User: The target is an SH3b domain-containing protein from Hyphomicrobiales, and the binder is a nanobody.

Target: MTATRLGLLTAALATCLLSTPAFAQNRCAVTDPTGTPLNIRETPNGEIIGRVSNGAGIRVMNTSFDERGRPWALISPRGRNHVVGWVYREFVSCY

Starting design: QVQLQESGGGLVQAGGSLRLSCAASGRTSSTSNYGWYRQAPGKEREFVATIFRGGSTDYADSVKGRFTISRDNAKNTVYLQMNSLKPEDTAVYYCAALEFSPSIVLWEDNKPDEYWGQGTQVTVSS

The predicted pose of the binder on its target:
């Protein structure tokens, strides 16, 4: 039953392919469909420490997940290197 | 309005350790976010570590498990403990302080106040 073994190997390889390096993504923007400023948080889904305008140019410096498995991005302003905090990753588009 | 002074850099053998200090003076308070950044010759300045005003920390993947950022509010000083140093860690290391609040909305023409130190050289020999 060759199909059963291929399925297991495919699943293992797929998990390895999802382990992309957490390196900076230099050409991103805030793309909140509501158009309102996006909250910046100290930790993924944590305390709000600031906000960033929709459409703002940003870099993604790291990614992580909150306790519910939702993705967050650690950002800096485009053209700058300093980190400002975490934003909800689904409202970030990278080109 | 805020001045940052790095110290503790130097020459160290691969596998060794260094502790960098960043002394803050002026109007810097415990409410500032701090970070360490580094720039190797011919490369852009890159993020190393950050400590937020609430005490949470984050690190670049290349230094996770080897570097630890910490803060002593009584001394107005931020530290970077660097262990298991590698030649690729060779760079000028910069301390930065970043001030903004929840009422500030960041955009390209409305950026947080940022302050940088002069940098300290770290050289790791093989």
């Amino acid at each position: 039953m060759t199909a059963t073994r291929l399925g297991l190997l495919t699943a293992a390889l797929a998990t390895c392919l999802l382990s992309t390096p957490a390196f900076a993504q230099n050409r991103c923007a805030v793309t909140d469909p509501t158009g309102t400023p996006l909250n910046i948080r100290e930790t993924p889904n944590g305390e709000i420490i600031g906000r960033v305008s929709n459409g703002a140019g940003i870099r993604v410096m790291n990614t992580s997940f909150d306790e519910r498995g939702r993705p967050w991005a650690l950002i800096s302003p485009r053209g700058r290197n300093h980190v400002v905090g975490w934003v909800y990753r689904e409202f970030v588009s990278c080109y | 309005q805020v001045q940052l002074q790095e110290s503790g850099g130097g020459l160290v053998q691969a596998g060794g350790s260094l502790r960098l200090s960043c002394a803050a003076s002026g109007r810097t308070s415990s409410t500032s976010n701090y970070g360490w950044y580094r720039q190797a010759p011919g490369k852009e300045r890159e993020f190393v570590a950050t400590i937020f005003r609430g005490g949470s920390t984050d690190y670049a993947d290349s230094v996770k498990g080897r570097f630890t950022i910490s803060r002593d509010n009584a001394k107005n000083t931020v530290y970077l403990q660097m262990n298991s140093l590698k030649p690729e860690d060779t760079a000028v290391y910069y301390c930065a302080a970043l001030e903004f609040s929840p009422s500030i909305v960041l955009w390209e023409d409305n950026k947080p106040d940022e302050y940088w130190g002069q940098g300290t050289q770290v050289t790791v020999s093989s």

How does the nanobody sit?

Expert: Its CDR3 lies along a target strand, with Leu106 pairing backbones with target Arg51 and Ser53. CDR2 gathers around target Glu42, while framework Tyr37 and Phe47 meet the region around target Val83. All structures and binding effects here are computed predictions, not measurements. Numbering is sequential along each chain.

User: What do Asp58Trp and Phe100His do together?

Expert: They are predicted to weaken binding. Binder position 58 trades its hydrogen bond to target Asn62 for one to the Glu42 backbone, and lies against Thr43, Pro44 and Trp86. His100 only grazes target Ile49, where phenylalanine covered Ile49, Gly50 and Val84. Lost hydrophobic contact may matter, but neither mutation is isolated.

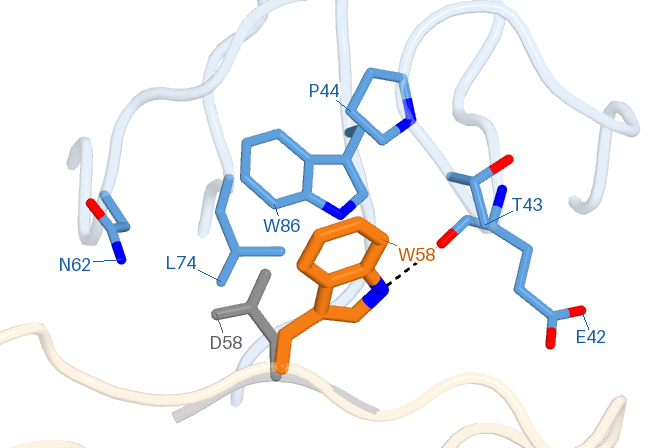
Asp58Trp, old side chain gray and new orange, with target residues including Asn62 and Trp86 in blue. Only one of the repeated predictions is pictured each time, with dashes for its possible hydrogen bonds; the text follows the consensus of the predictions, so the two can differ.

User: What about Lys111Leu?

Expert: It is predicted to be harmless, without a gain, so the parent sequence stays. Leucine removes a positive charge near target Arg80 but hardly reaches that residue, suggesting the repulsion costs little.

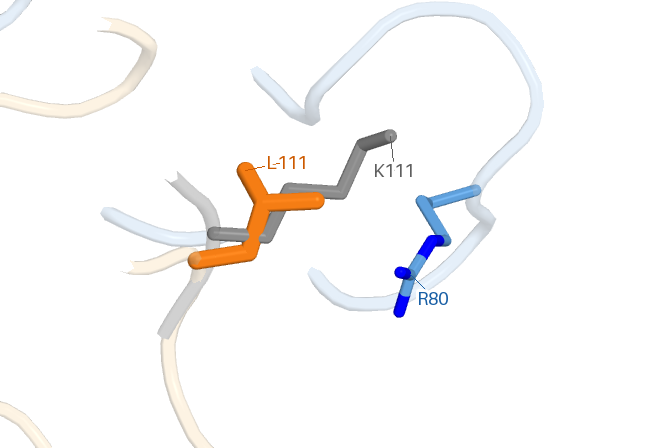
Lys111Leu beside target Arg80.

User: And Phe100Pro with Val105Ile?

Expert: This variant is a poorer predicted binder. Pro100 loses the ring's contacts, and Ile105 only brushes target Arg51 and Ser53, where valine also met Pro37 and Val52. Binder Leu106 loses its backbone pairing with target Ser53. Proline may distort the loop, though either mutation could be responsible.

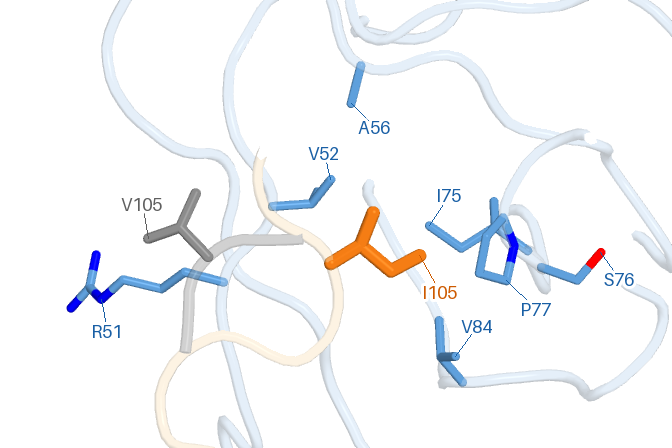
Val105Ile near target Arg51 and Val52, with the old binder laid onto the new pose.

User: How does Trp107Asp fare?

Expert: The modelled interaction is about unchanged, and the mutation is not kept. Tryptophan's contact with target Ala56 fades, while binder Glu108 and Lys111 gain hydrogen bonds to the target backbone at Gly57 and Arg78, perhaps compensating.

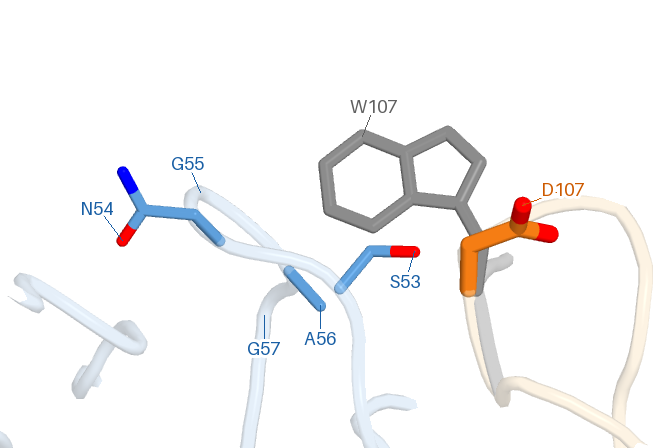
Trp107Asp near target Ser53, Ala56 and Gly57.

User: What happens with Arg53Tyr in CDR2?

Expert: It is predicted to be harmful. Neither side chain touches the target consistently. Binder Arg45 loses its backbone hydrogen bond to target Asn81, but that also happens with the harmless Trp107Asp, so the contacts leave this unexplained.

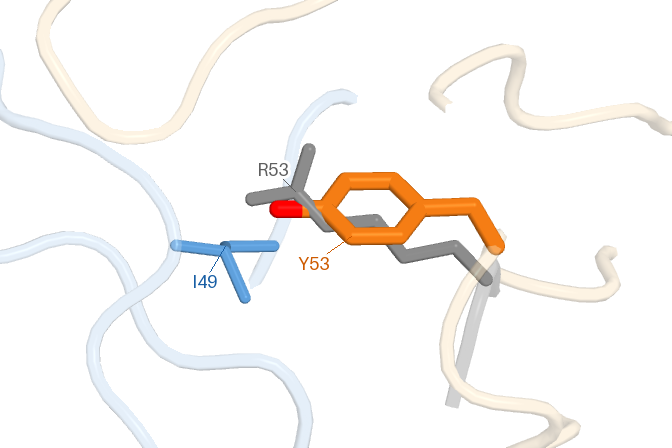
Arg53Tyr with target Ile49.

User: And Leu98Arg with Leu106Ile?

Expert: The modelled interaction gets weaker. Arg98 still rests on target His82 and Val84, and Ile106 on target Ile40 and Val84, but position 106 loses its hydrogen bonds to target Ser53. That loss, or a charge beside nonpolar Val84, could account for it.

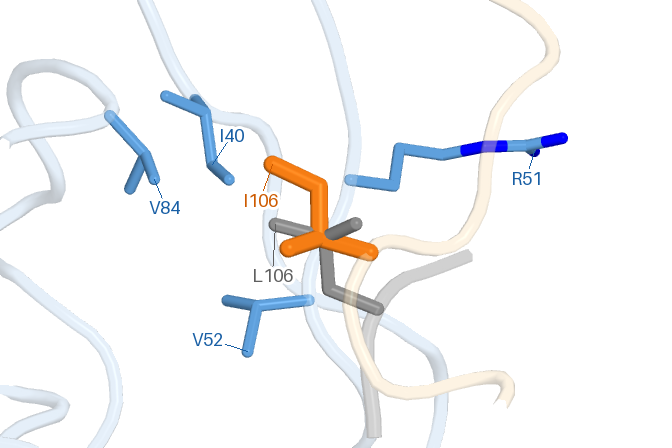
Leu106Ile among target Ile40, Arg51, Val52 and Val84.

User: What does Phe52Ile do?

Expert: It is predicted to weaken binding greatly. Phenylalanine spans target Glu42, Ile49 and Gly85, whereas isoleucine reaches only Glu42. Binder Gly54 and Gly55 also lose their backbone hydrogen bonds to that glutamate. The broad ring probably both covers this surface and positions CDR2.

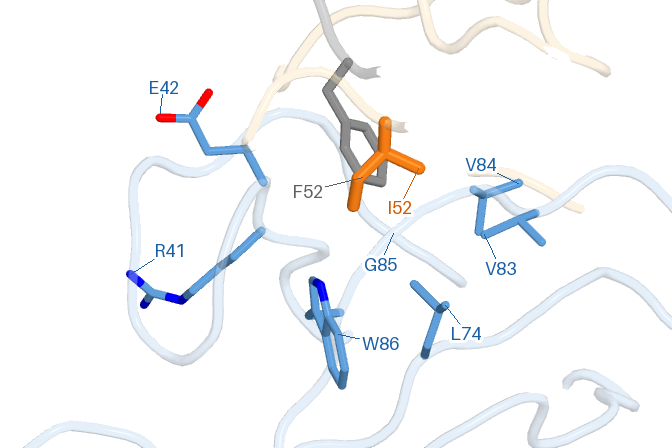
Phe52Ile near target Glu42, Val84 and Gly85.

User: How about Thr50Tyr?

Expert: The variant is a poorer predicted binder. Threonine scarcely meets target Val83, while tyrosine presses against it and hydrogen bonds to its backbone. These added contacts do not explain the decline, although the larger ring may be hard to accommodate.

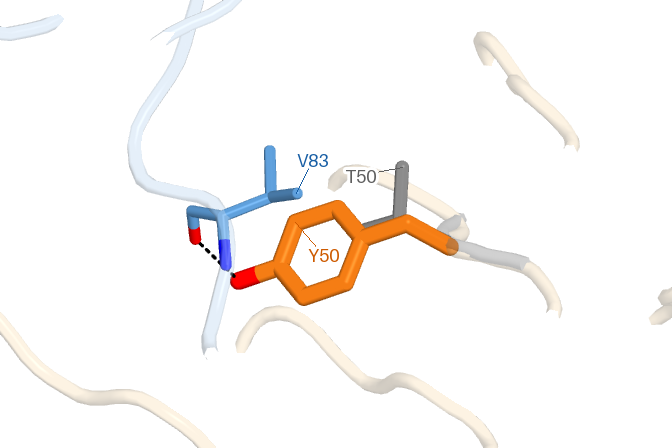
Thr50Tyr beside target Val83.

User: And Val105Ser?

Expert: It is predicted to strengthen binding and enters the parent sequence. Serine only skims target Pro37 and Arg51, giving up valine's packing. Elsewhere, binder Asn33 gains hydrogen bonds to target His82 and the Val83 backbone, and binder Thr50 settles against Val83, though some bonds to target Glu42 and Asn81 disappear. A small polar residue may let the nanobody seat differently.

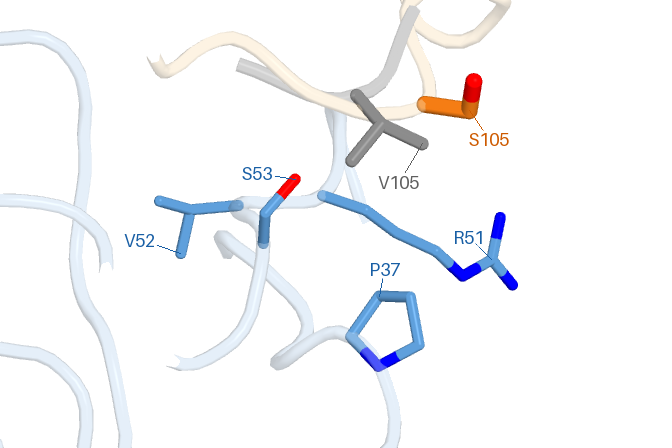
Val105Ser with target Pro37, Arg51, Val52 and Ser53.

User: What about Phe52Asn with Ala97Asn?

Expert: This is a far poorer predicted binder, with no reliable placement on the target. In the parent sequence, Phe52 covers target Glu42, Ile49 and Gly85, while Ala97 just grazes target His82. Losing the ring is a plausible cause given Phe52Ile, but Ala97Asn may contribute.

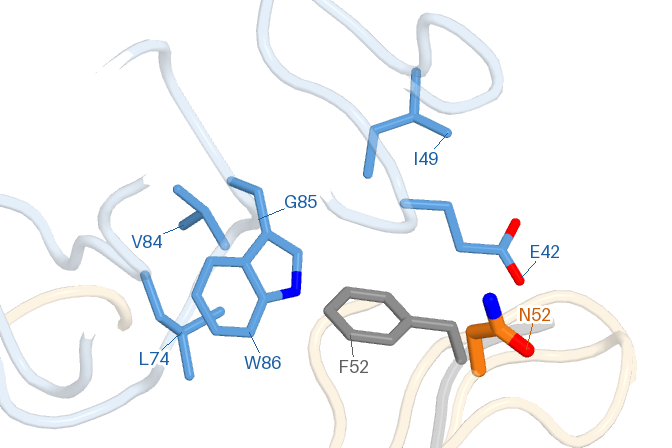
Phe52Asn near target Glu42, Ile49 and Gly85, with the variant laid onto the earlier design's pose.

User: What does Lys111Leu do in this parent sequence?

Expert: Here it is predicted to be harmful. Both side chains lie against target Pro77 and Arg80, but binder Asn33 loses its hydrogen bonds to target His82 and Val83. The starting design lacks those bonds, which may be why the same mutation is harmless there.

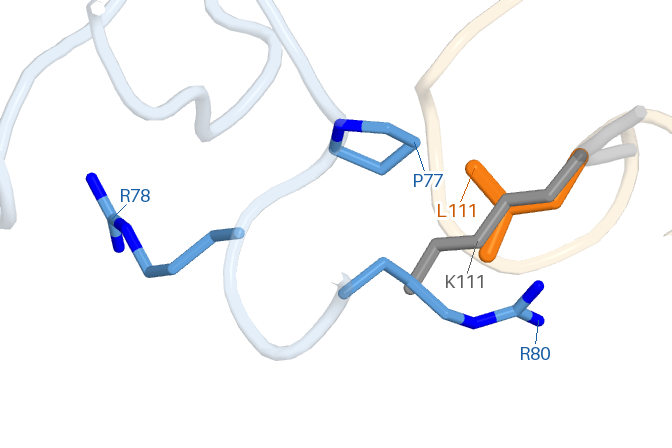
Lys111Leu near target Pro77, Arg78 and Arg80.

User: And Asp58Ala with Trp107Ser?

Expert: The modelled interaction gets stronger, and both mutations are carried forward. Ala58 gives up the hydrogen bond to target Asn62 and nestles against Leu74 as well as Trp86, nonpolar neighbours suited to a methyl group. Ser107 lightly touches target Ser53 and Ala56, whereas the parent's tryptophan lies on target Val52, Ile58 and Pro77. Binder Gly55 and Ser56 regain backbone hydrogen bonds to target Glu42. The credit belongs to the pair.

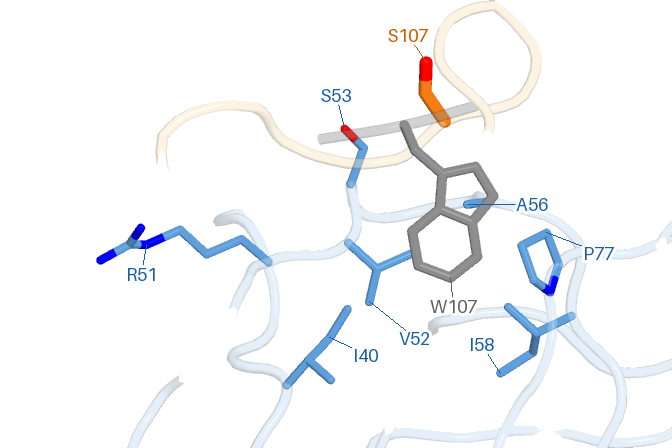
Trp107Ser among target Val52, Ser53, Ala56, Ile58 and Pro77.

User: How does Leu98Ile fare?

Expert: It is predicted to be helpful and joins the parent sequence. Isoleucine keeps leucine's contact with target His82 but drops Val84. Contacts alone do not explain the gain; branching nearer the backbone might steady the base of CDR3.

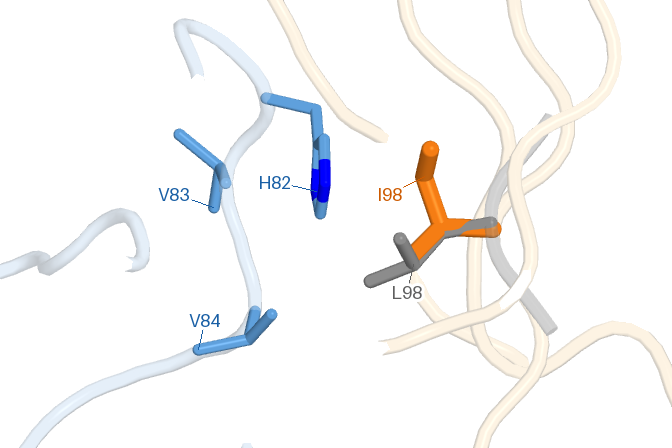
Leu98Ile beside target His82, Val83 and Val84.

User: What about Ile98Ser with Ser103Gln?

Expert: They are predicted to weaken binding. Ser98 still meets target His82, and Gln103 brushes target Gly50 and Arg51, where serine had no lasting contact. Binder Ser101 and Pro102 gain bonds to that strand, but binder Phe100 leaves target Val84 and binder Asn33 loses its bond to target Val83. The loop may shift unfavorably through either mutation.

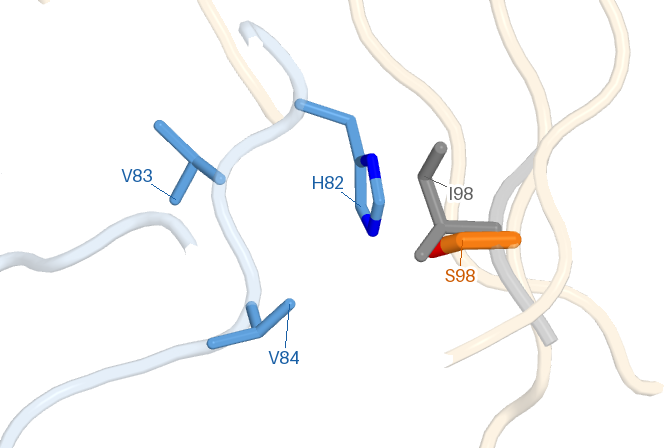
Ile98Ser beside target His82, Val83 and Val84.

User: And Phe100Val?

Expert: The modelled interaction gets weaker. Valine preserves the contact with target Val84, yet binder Ser105 comes away from target Arg51 and Ser53, and binder Asn33 loses its bond to target Val83. The ring's bulk may support the surrounding interface.

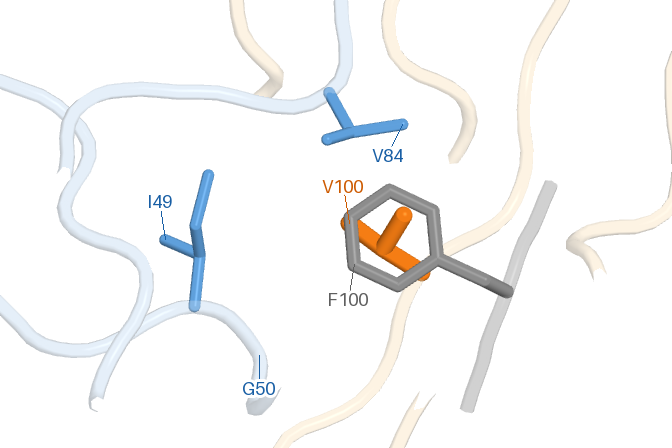
Phe100Val near target Ile49, Gly50 and Val84.

User: What does Gly54Lys do?

Expert: It is predicted to be neutral and is not kept. Lysine retains the backbone hydrogen bond to target Glu42, leans on that residue and forms a salt bridge with target Glu47. The cost of ordering and desolvating a lysine may offset the attraction.

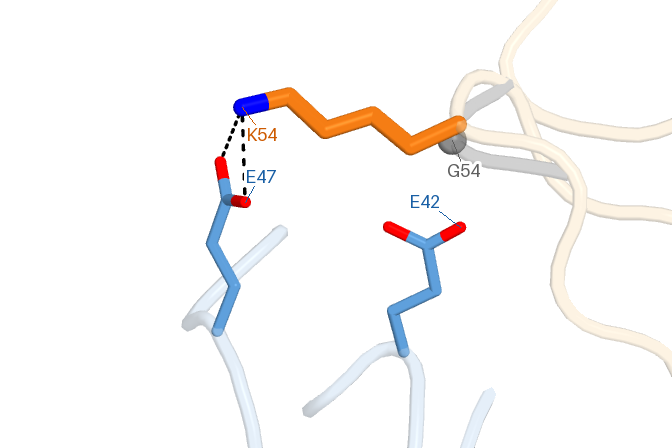
Gly54Lys with target Glu42 and Glu47.

User: Which variant ranks highest overall?

Expert: The one carrying Asp58Ala, Leu98Ile, Val105Ser and Trp107Ser. It is a far better predicted binder than the starting design, with a confidently modelled interface.

Its sequence: QVQLQESGGGLVQAGGSLRLSCAASGRTSSTSNYGWYRQAPGKEREFVATIFRGGSTAYADSVKGRFTISRDNAKNTVYLQMNSLKPEDTAVYYCAAIEFSPSISLSEDNKPDEYWGQGTQVTVSS

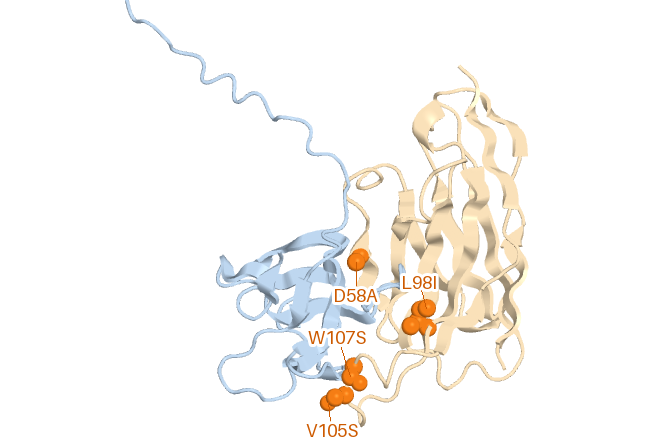
The whole complex, target pale blue and binder pale orange, with side chains that differ from the start as orange spheres.

User: What does this target want from a binder?

Expert: The predictions favor phenylalanine at binder position 52, beside a CDR2 backbone that hydrogen bonds to target Glu42, and another at 100, against target Val84. They favor keeping binder Leu106, which covers target Ile40, Val52 and Val84 while pairing backbones with Arg51 and Ser53. Framework Tyr37 and Phe47 supply aromatic contact around target Val83, though no variant tests them.

Around these anchors, they favor isoleucine at binder position 98, serine at 105, and the small pair Ala58 and Ser107. They disfavor replacing either phenylalanine, especially Phe52, and placing tyrosine at 50 or 53. Adding a salt bridge at 54 or removing the charge at 111 brings no predicted gain.